# Substitutions in a minibinder against a DUF4625 protein

The target is a DUF4625 domain-containing protein from a Chitinophagaceae bacterium.

Target sequence: MKRITSLSIAALLSCAACTKHPGDALEPATAEATLVFAQPLAGAVYQRGDSVRIAATAIAPATIHGYDVEIHAVGDTTRLFYTHVHDHNDTLLVRQAWADTLSTARNLEVQVTLVLDHEGTQLKRSVAFRSE

Starting binder sequence: NEELDIIEDIAKRIINIIARILLRYLRRRRRRSGGESARRDKIIVYSILPALYAIYFAIVDILDELRQQQQ

Predicted complex (target, then binder):
Amino acid sequence: MKRITSLSIAALLSCAACTKHPGDALEPATAEATLVFAQPLAGAVYQRGDSVRIAATAIAPATIHGYDVEIHAVGDTTRLFYTHVHDHNDTLLVRQAWADTLSTARNLEVQVTLVLDHEGTQLKRSVAFRSE
Amino acid sequence: NEELDIIEDIAKRIINIIARILLRYLRRRRRRSGGESARRDKIIVYSILPALYAIYFAIVDILDELRQQQQ
């Protein structure tokens, strides 16, 4: 009798179904946090040589463990600006400034990444703007 | 420029005090109710706080413009 073979097949199917414990996978910590940019405004245009202010408000029900700010050109992975700020609070003000040292006009994106816990949970938000 | 720095600091302090009051209110609300009413209050507070800090950022922009005109 080949009962063992049938149980092995059922176990494989059960493991595939068990990988989707919906409660744990469908409720990420990011659903409880918010990150709102005040500057730059989406589609804002700056002149080369300007200081571009990055201003945003982060609020979470638990302590935020810091944030990253990155600027890059759209479609490019080169970091034109990067900083990491260690700060532990449930309300953080993101305040950074980037000296626009570009030699040519570019479409740009600023990305802020909140560190929401010690386990690597993150919230990322981006705003597109332009340097001319 | 010392006067502009004091104004900026006062504005930041006032908005932080308001934020603490709203967050403390929200925590009390969650402990007592915990239902749909508490969730609605959370949405309202989490919408108001970024707007308050946006006012602070606008004040800083105005102050920075004034600082540059004084140079």
């Amino acid at each position: 009798m080949k009962r063992i073979t049938s149980l092995s097949i059922a176990a494989l199917l059960s493991c595939a179904a068990c990988t989707k414990h919906p409660g744990d996978a469908l409720e990420p910590a990011t659903a409880e946090a918010t990150l709102v940019f005040a500057q730059p405004l989406a589609g804002a245009v700056y002149q080369r040589g300007d200081s571009v202010r990055i201003a945003a408000t982060a609020i979470a029900p638990a302590t935020i463990h810091g944030y990253d700010v990155e600027i890059h050109a759209v479609g490019d992975t080169t970091r034109l600006f990067y900083t990491h700020v260690h700060d532990h609070n449930d309300t953080l003000l993101v305040r950074q400034a980037w000296a626009d040292t570009l030699s040519t006009a570019r479409n740009l994106e600023v990305q802020v990444t909140l560190v929401l816990d010690h386990e690597g949970t993150q919230l990322k938000r981006s705003v597109a703007f332009r340097s001319e | 420029n010392e006067e502009l720095d004091i104004i900026e600091d006062i504005a930041k302090r006032i908005i932080n005090i308001i934020a603490r009051i709203l967050l403390r209110y929200l925590r009390r609300r969650r402990r007592r109710s915990g239902g749909e009413s508490a969730r609605r209050d959370k949405i309202i507070v989490y919408s108001i706080l970024p707007a308050l800090y946006a006012i602070y950022f606008a004040i800083v922009d105005i102050l920075d413009e004034l600082r540059q005109q004084q140079q």

All structures and binding outcomes here are computational predictions, and none has been measured.

## Helix 2 and the target's strands

Q: The first trial changes the binder's phenylalanine 57 to valine. What happens?

A: Predicted affinity falls. Phe57 rests against the target's Ala38, Ala55, Ala56, Leu93 and Arg95, whereas the valine variant cannot be placed reliably. The small alanines probably leave room for a ring that valine is too short to replace.

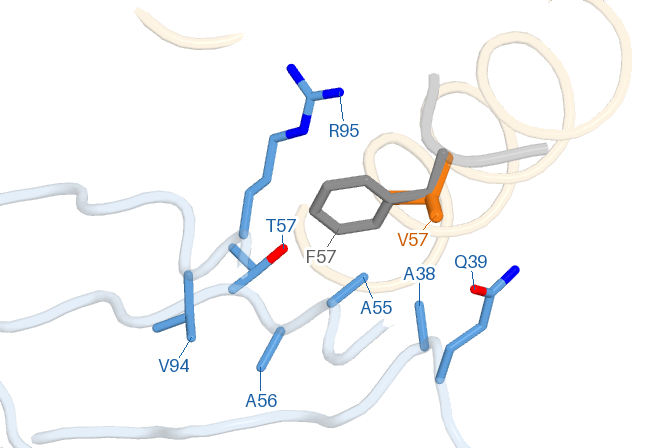
Phenylalanine 57 (gray) to valine (orange), overlaid on the earlier pose, with target residues including Ala38, Ala55 and Arg95 in blue. Each close-up shows one of several predicted models, with close polar atoms joined by dashes; some don't hold up in repeat predictions, and the text doesn't count them.

Q: What about phenylalanine 57 to glutamine?

A: This substitution is also disfavored by the calculation, and no dependable complex emerges. Glutamine reaches further than valine, but its polar amide seems a poor match for the alanine and leucine surface under the ring.

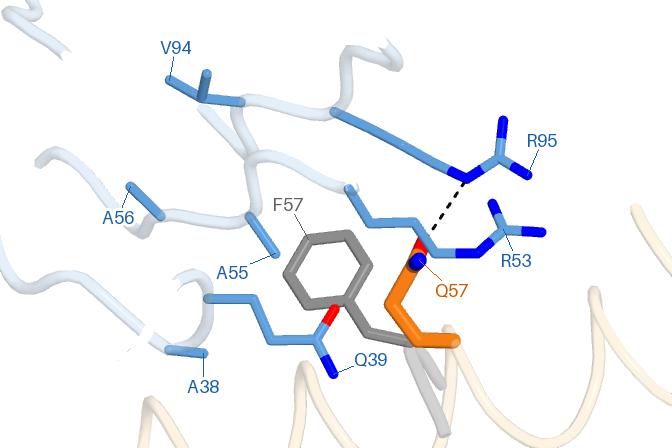
Phenylalanine 57 to glutamine, near target Ala38, Ala55, Ala56 and Arg95.

Q: How does the binder respond to changing aspartate 61 to alanine?

A: The predicted effect is negative. Asp61 forms a hydrogen bond with target Gln39 and a salt bridge with target Arg53. A methyl group can make neither, which may be why the variant's position on the target becomes uncertain.

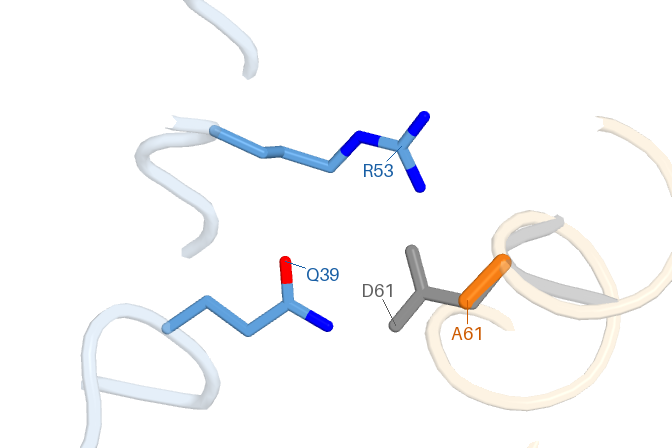
Aspartate 61 to alanine, overlaid on the earlier pose beside target Gln39 and Arg53.

Q: What follows from changing tyrosine 46 to threonine?

A: It is predicted to diminish binding, so the starting sequence remains the working design. Tyr46 lies over the target's Thr34 and Ile59, while the variant has no trustworthy placement. Threonine keeps a hydroxyl but probably lacks the reach to cover that patch.

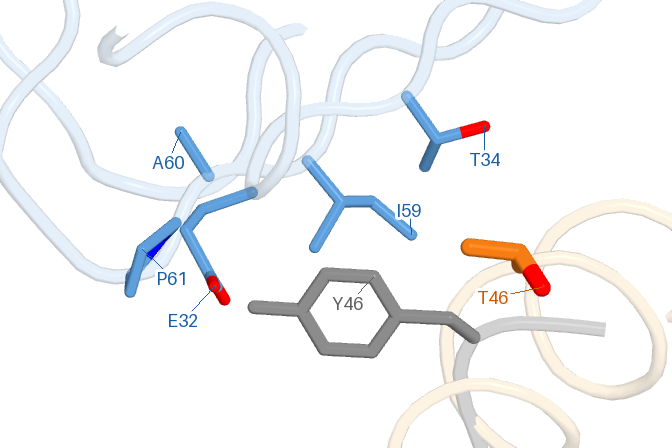
Tyrosine 46 to threonine, overlaid on the earlier pose near target Glu32, Thr34 and Ile59.

Q: One helical turn along, what does proline 50 to isoleucine do?

A: Predicted affinity rises, and Ile50 enters the working design. Proline touches target Val36 and Ile59. Isoleucine keeps only Val36, and the binder's Arg20 loses its salt bridge to target Asp90, so the contacts do not explain the gain. Proline lacks the backbone amide hydrogen that helices rely on, and replacing it may steady helix 2.

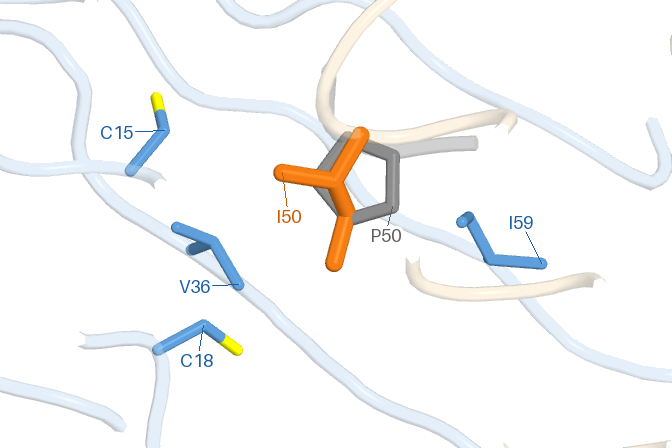
Proline 50 to isoleucine, with the old binder overlaid on the new pose near target Val36 and Ile59.

## Charged and polar positions along the edges

Q: How does aspartate 64 to glutamate compare with the updated working design?

A: Predicted affinity is about the same, and Asp64 stays. In the working design it pairs with target Arg95, whereas the longer glutamate finds no lasting partner. This salt bridge appears to contribute little.

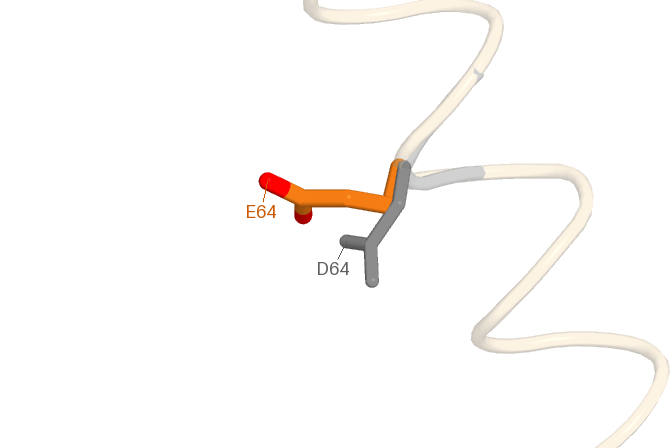
Aspartate 64 to glutamate, with no target residue near enough to be drawn.

Q: In helix 1, what comes of changing arginine 30 to phenylalanine?

A: The predicted effect is roughly neutral, so Arg30 is retained. Its salt bridge to target Glu32 disappears, and the ring makes no persistent contact in return. Charge pairs exposed to water often add little net stability, which could apply here.

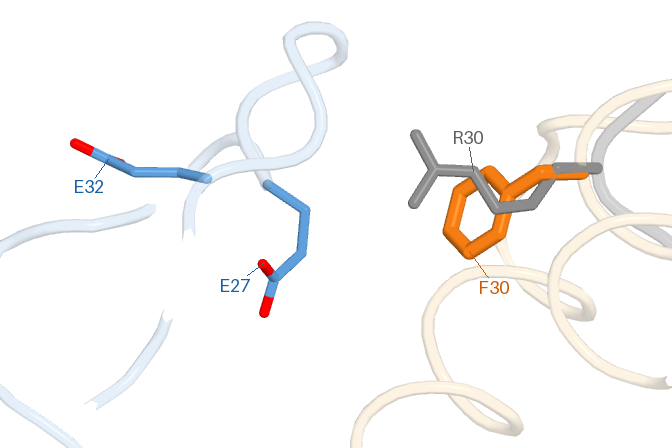
Arginine 30 to phenylalanine, with target Glu27 and Glu32.

Q: On the same helix, how does asparagine 16 to valine fare?

A: Predicted affinity falls sharply, and the substitution is dropped. Asn16 only grazes target Thr91, yet the valine variant yields no reliable complex. So light a contact does not account for the loss. Valine branches close to the backbone and might disturb the helix or its fit against the target.

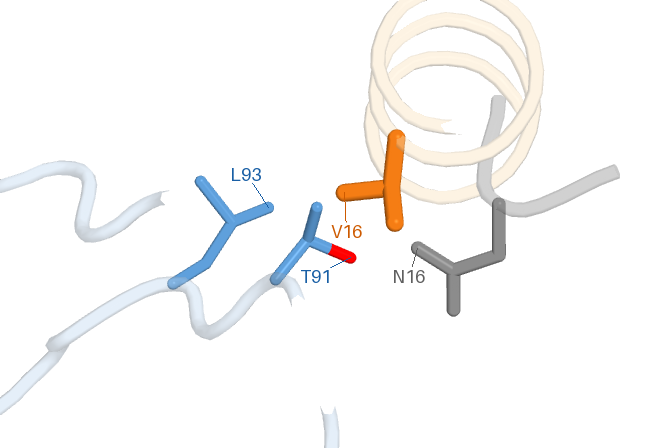
Asparagine 16 to valine, near target Thr91 and Leu93.

## The surface around the target's Ile59 and Thr57

Q: Back in helix 2, what is the effect of leucine 49 to histidine?

A: The variant comes out far behind in the prediction. Leu49 makes a hydrophobic contact with target Ile59, and with histidine the binding arrangement is no longer well defined. Burying a polar ring against that hydrocarbon side chain is probably costly.

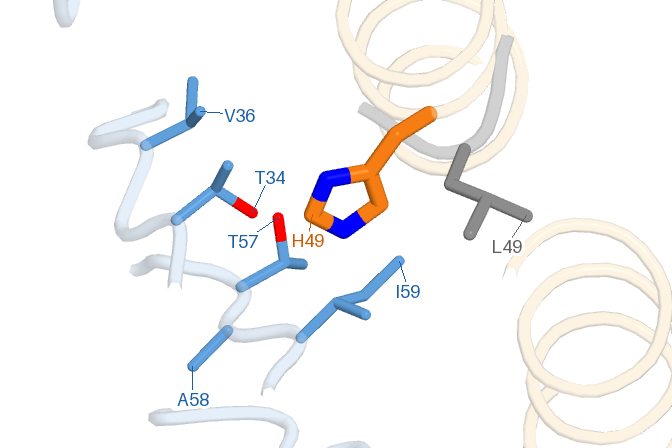
Leucine 49 to histidine, facing target Thr34, Val36, Thr57 and Ile59.

Q: What does the calculation make of tyrosine 46 to glutamine?

A: The substitution is disfavored. Tyr46 now forms a hydrogen bond to the backbone of target Glu32 as well as covering target Thr34 and Ile59, while the glutamine variant cannot be positioned with confidence. Since threonine also loses ground, polarity alone seems insufficient, and the broad ring probably matters.

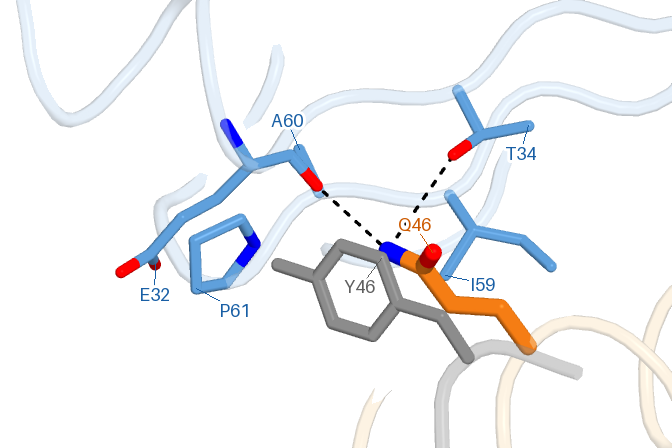
Tyrosine 46 to glutamine, beside target Glu32, Thr34 and Ile59.

Q: What happens on changing isoleucine 50 to leucine?

A: The two come out about level in the prediction, and Ile50 stays. Leucine keeps the contact with target Val36 and also reaches target Thr57 and Ile59, with no evident benefit. This fits the idea that the earlier gain comes from removing proline.

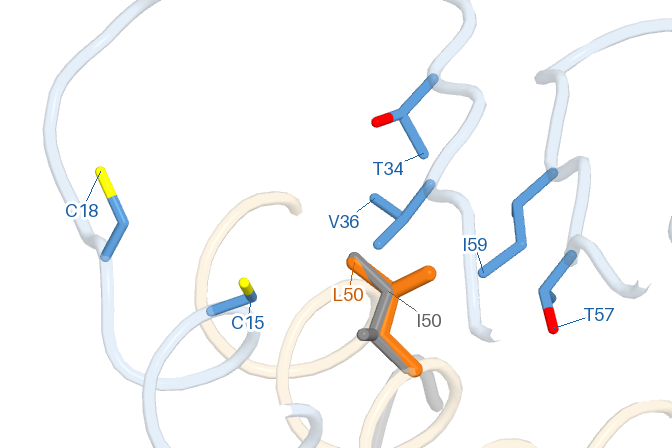
Isoleucine 50 to leucine, near target Val36, Thr57 and Ile59.

Q: How does changing the binder's tyrosine 53 to arginine turn out?

A: The predicted effect is strongly negative. Tyr53 sits against the target's Thr57, Thr91 and Leu93 and forms a hydrogen bond with Thr91. The arginine variant has no convincing bound arrangement, plausibly because a flexible, charged chain suits this uncharged patch poorly.

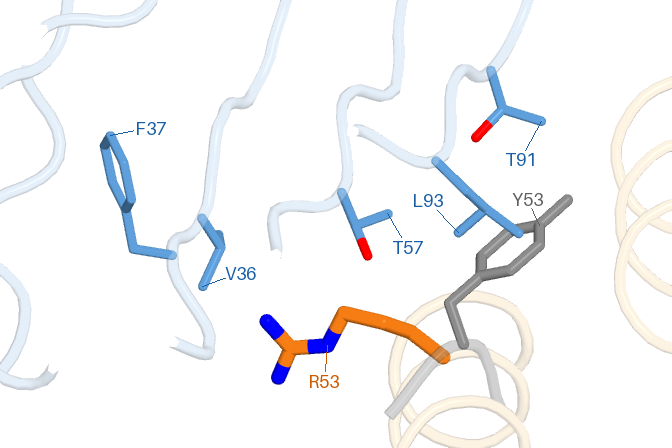
Tyrosine 53 to arginine, with target Thr57, Thr91 and Leu93.

Q: And tyrosine 53 to leucine?

A: Predicted affinity again falls steeply, so Tyr53 remains. Leucine is hydrophobic, but it offers neither a flat ring nor a hydroxyl for target Thr91, and its complex is too uncertain to interpret. Together, these trials suggest that the site needs tyrosine's shape, its hydroxyl or both.

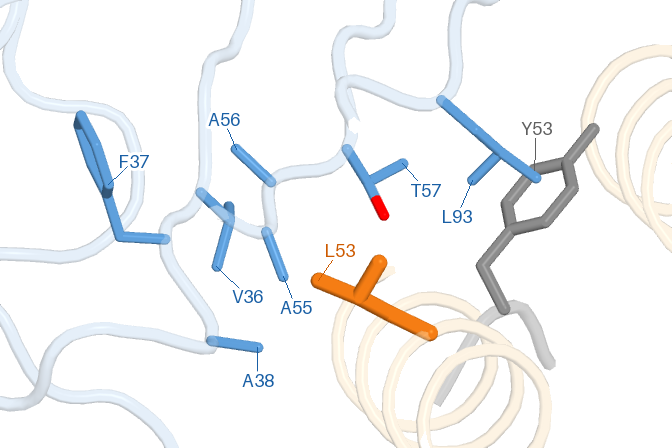
Tyrosine 53 to leucine, near target Val36, Thr57 and Leu93.

## Partners for the target's Arg95 and Glu32

Q: Early in helix 1, what does glutamate 8 to serine do?

A: Predicted binding is essentially unchanged, and the working design keeps Glu8. Its salt bridge to target Arg95 is lost with serine, which makes no consistent target contact. Like the pairs at binder positions 30 and 64, this one seems dispensable.

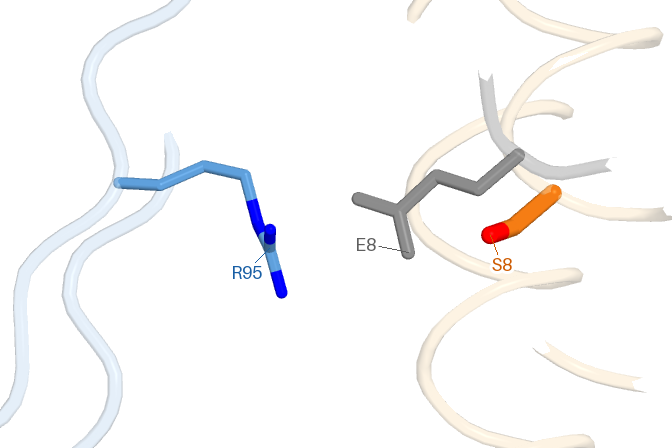
Glutamate 8 to serine, with target Arg95.

Q: What is the outcome of lysine 42 to arginine in helix 2?

A: It is predicted to boost binding, and Arg42 is carried forward alongside Ile50. Going into this trial, Lys42 touches target Glu32 but lacks the salt bridge it has in the starting design. Arginine makes both the contact and the bridge, probably because its longer reach and broad charged tip meet the carboxylate more easily.

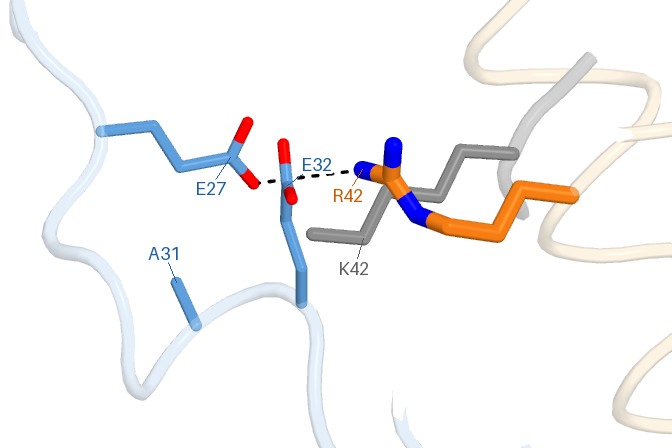
Lysine 42 to arginine, near target Glu27, Ala31 and Glu32.

## Along the target's Asp90 to Arg95 segment

Q: With Arg42 in place, how does tyrosine 56 to leucine fare?

A: It comes out behind in the prediction and is set aside. Tyr56 leans on target Leu93, which the new leucine scarcely reaches. Further off, the binder's Arg42 loses its salt bridge to target Glu32, so a shift in how the helix sits may contribute.

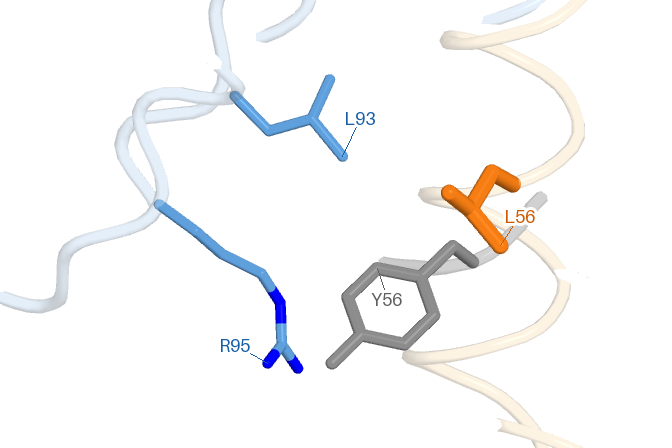
Tyrosine 56 to leucine, beside target Leu93 and Arg95.

Q: Next door, what results from phenylalanine 57 to isoleucine?

A: Predicted affinity falls, and Phe57 stays. Isoleucine still meets target Ala38, Ala55 and Leu93 but misses Ala56, and the binder's Tyr53 loses touch with target Leu93. With valine and glutamine also disfavored, the ring appears to fill this site better than smaller side chains, polar or not.

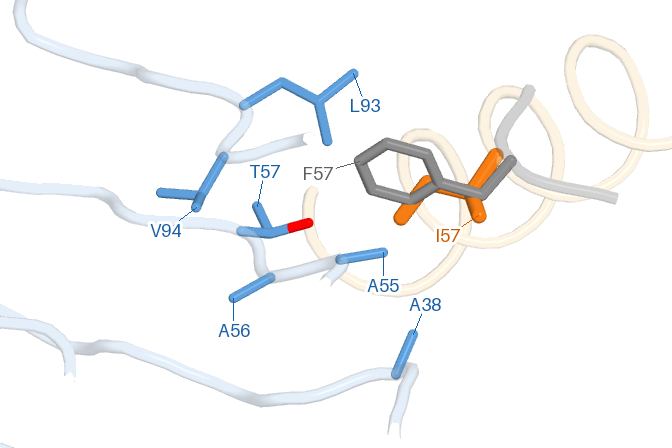
Phenylalanine 57 to isoleucine, among target Ala38, Ala55, Ala56 and Leu93.

Q: What happens when helix 1 takes the substitution leucine 23 to phenylalanine?

A: It is predicted to diminish binding greatly, so Leu23 is kept. Leucine only brushes the target's Ile59, Asp90 and Thr91, while phenylalanine presses against them. The larger ring may crowd the interface or shield the target's charged Asp90 from water, so closer contact need not help.

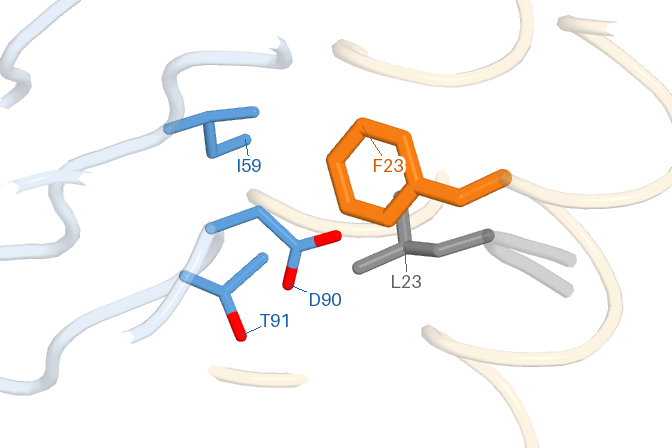
Leucine 23 to phenylalanine, facing target Ile59, Asp90 and Thr91.

Q: How does tyrosine 56 to glutamine compare with the working design?

A: It comes out ahead in the prediction and is adopted. Gln56 retains only a faint version of tyrosine's contact with target Leu93. Elsewhere, binder Phe57 gains contact with target Val94, and binder Asp61 gains a salt bridge to target Arg95. In exchange, Asp61 loses its hydrogen bond to target Gln39, and the binder's Glu8 and Asp64 lose salt bridges to target Arg95 and Arg53, respectively.

Leucine at position 56 loosens the same local contact with the opposite result, so removing the ring cannot be the whole explanation. Glutamine may better suit a partly exposed position and let its neighbors settle differently.

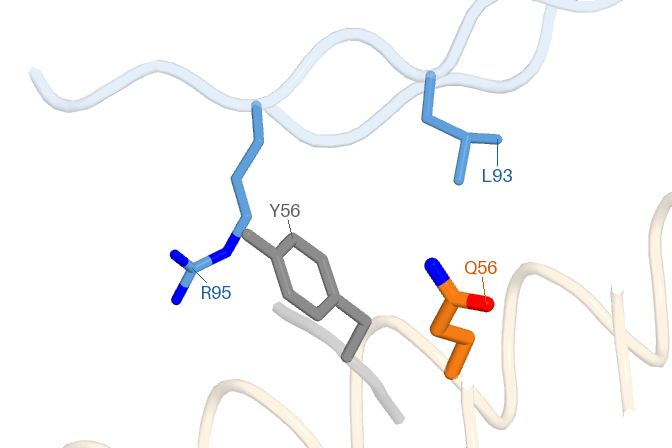
Tyrosine 56 to glutamine, beside target Leu93 and Arg95.

## The whole interface

The best design combines proline 50 to isoleucine, lysine 42 to arginine and tyrosine 56 to glutamine. It comes out far ahead of the starting design in the prediction, with a confidently modelled interface.

Final binder sequence: NEELDIIEDIAKRIINIIARILLRYLRRRRRRSGGESARRDRIIVYSILIALYAIQFAIVDILDELRQQQQ

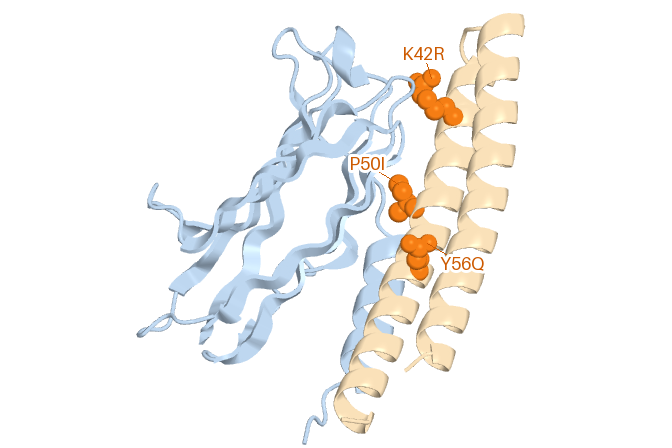
The final complex, with the target in pale blue, the binder in pale orange and side chains that differ from the start as orange spheres.

The predictions favor a helix that lays large side chains across the target's strands. The binder's aromatic residues appear to carry the interface: Tyr46 on target Thr34 and Ile59, Tyr53 on target Thr57 and Leu93, and Phe57 on the patch around target Ala38, Ala55 and Ala56. Between them, the favored choices are leucine at 49 against target Ile59, and isoleucine or leucine at 50 against target Val36.

Around this core, the calculation prefers arginine at 42 for target Glu32, aspartate at 61 for target Arg53 and Arg95, and glutamine over tyrosine or leucine at 56. The salt bridges from binder positions 8, 30 and 64 seem individually less important. The predictions argue against replacing the core rings, using proline at 50 or histidine at 49, and removing the charge at 61. They also favor keeping Asn16 and Leu23, where contact is light but valine and phenylalanine, respectively, carry a large predicted cost.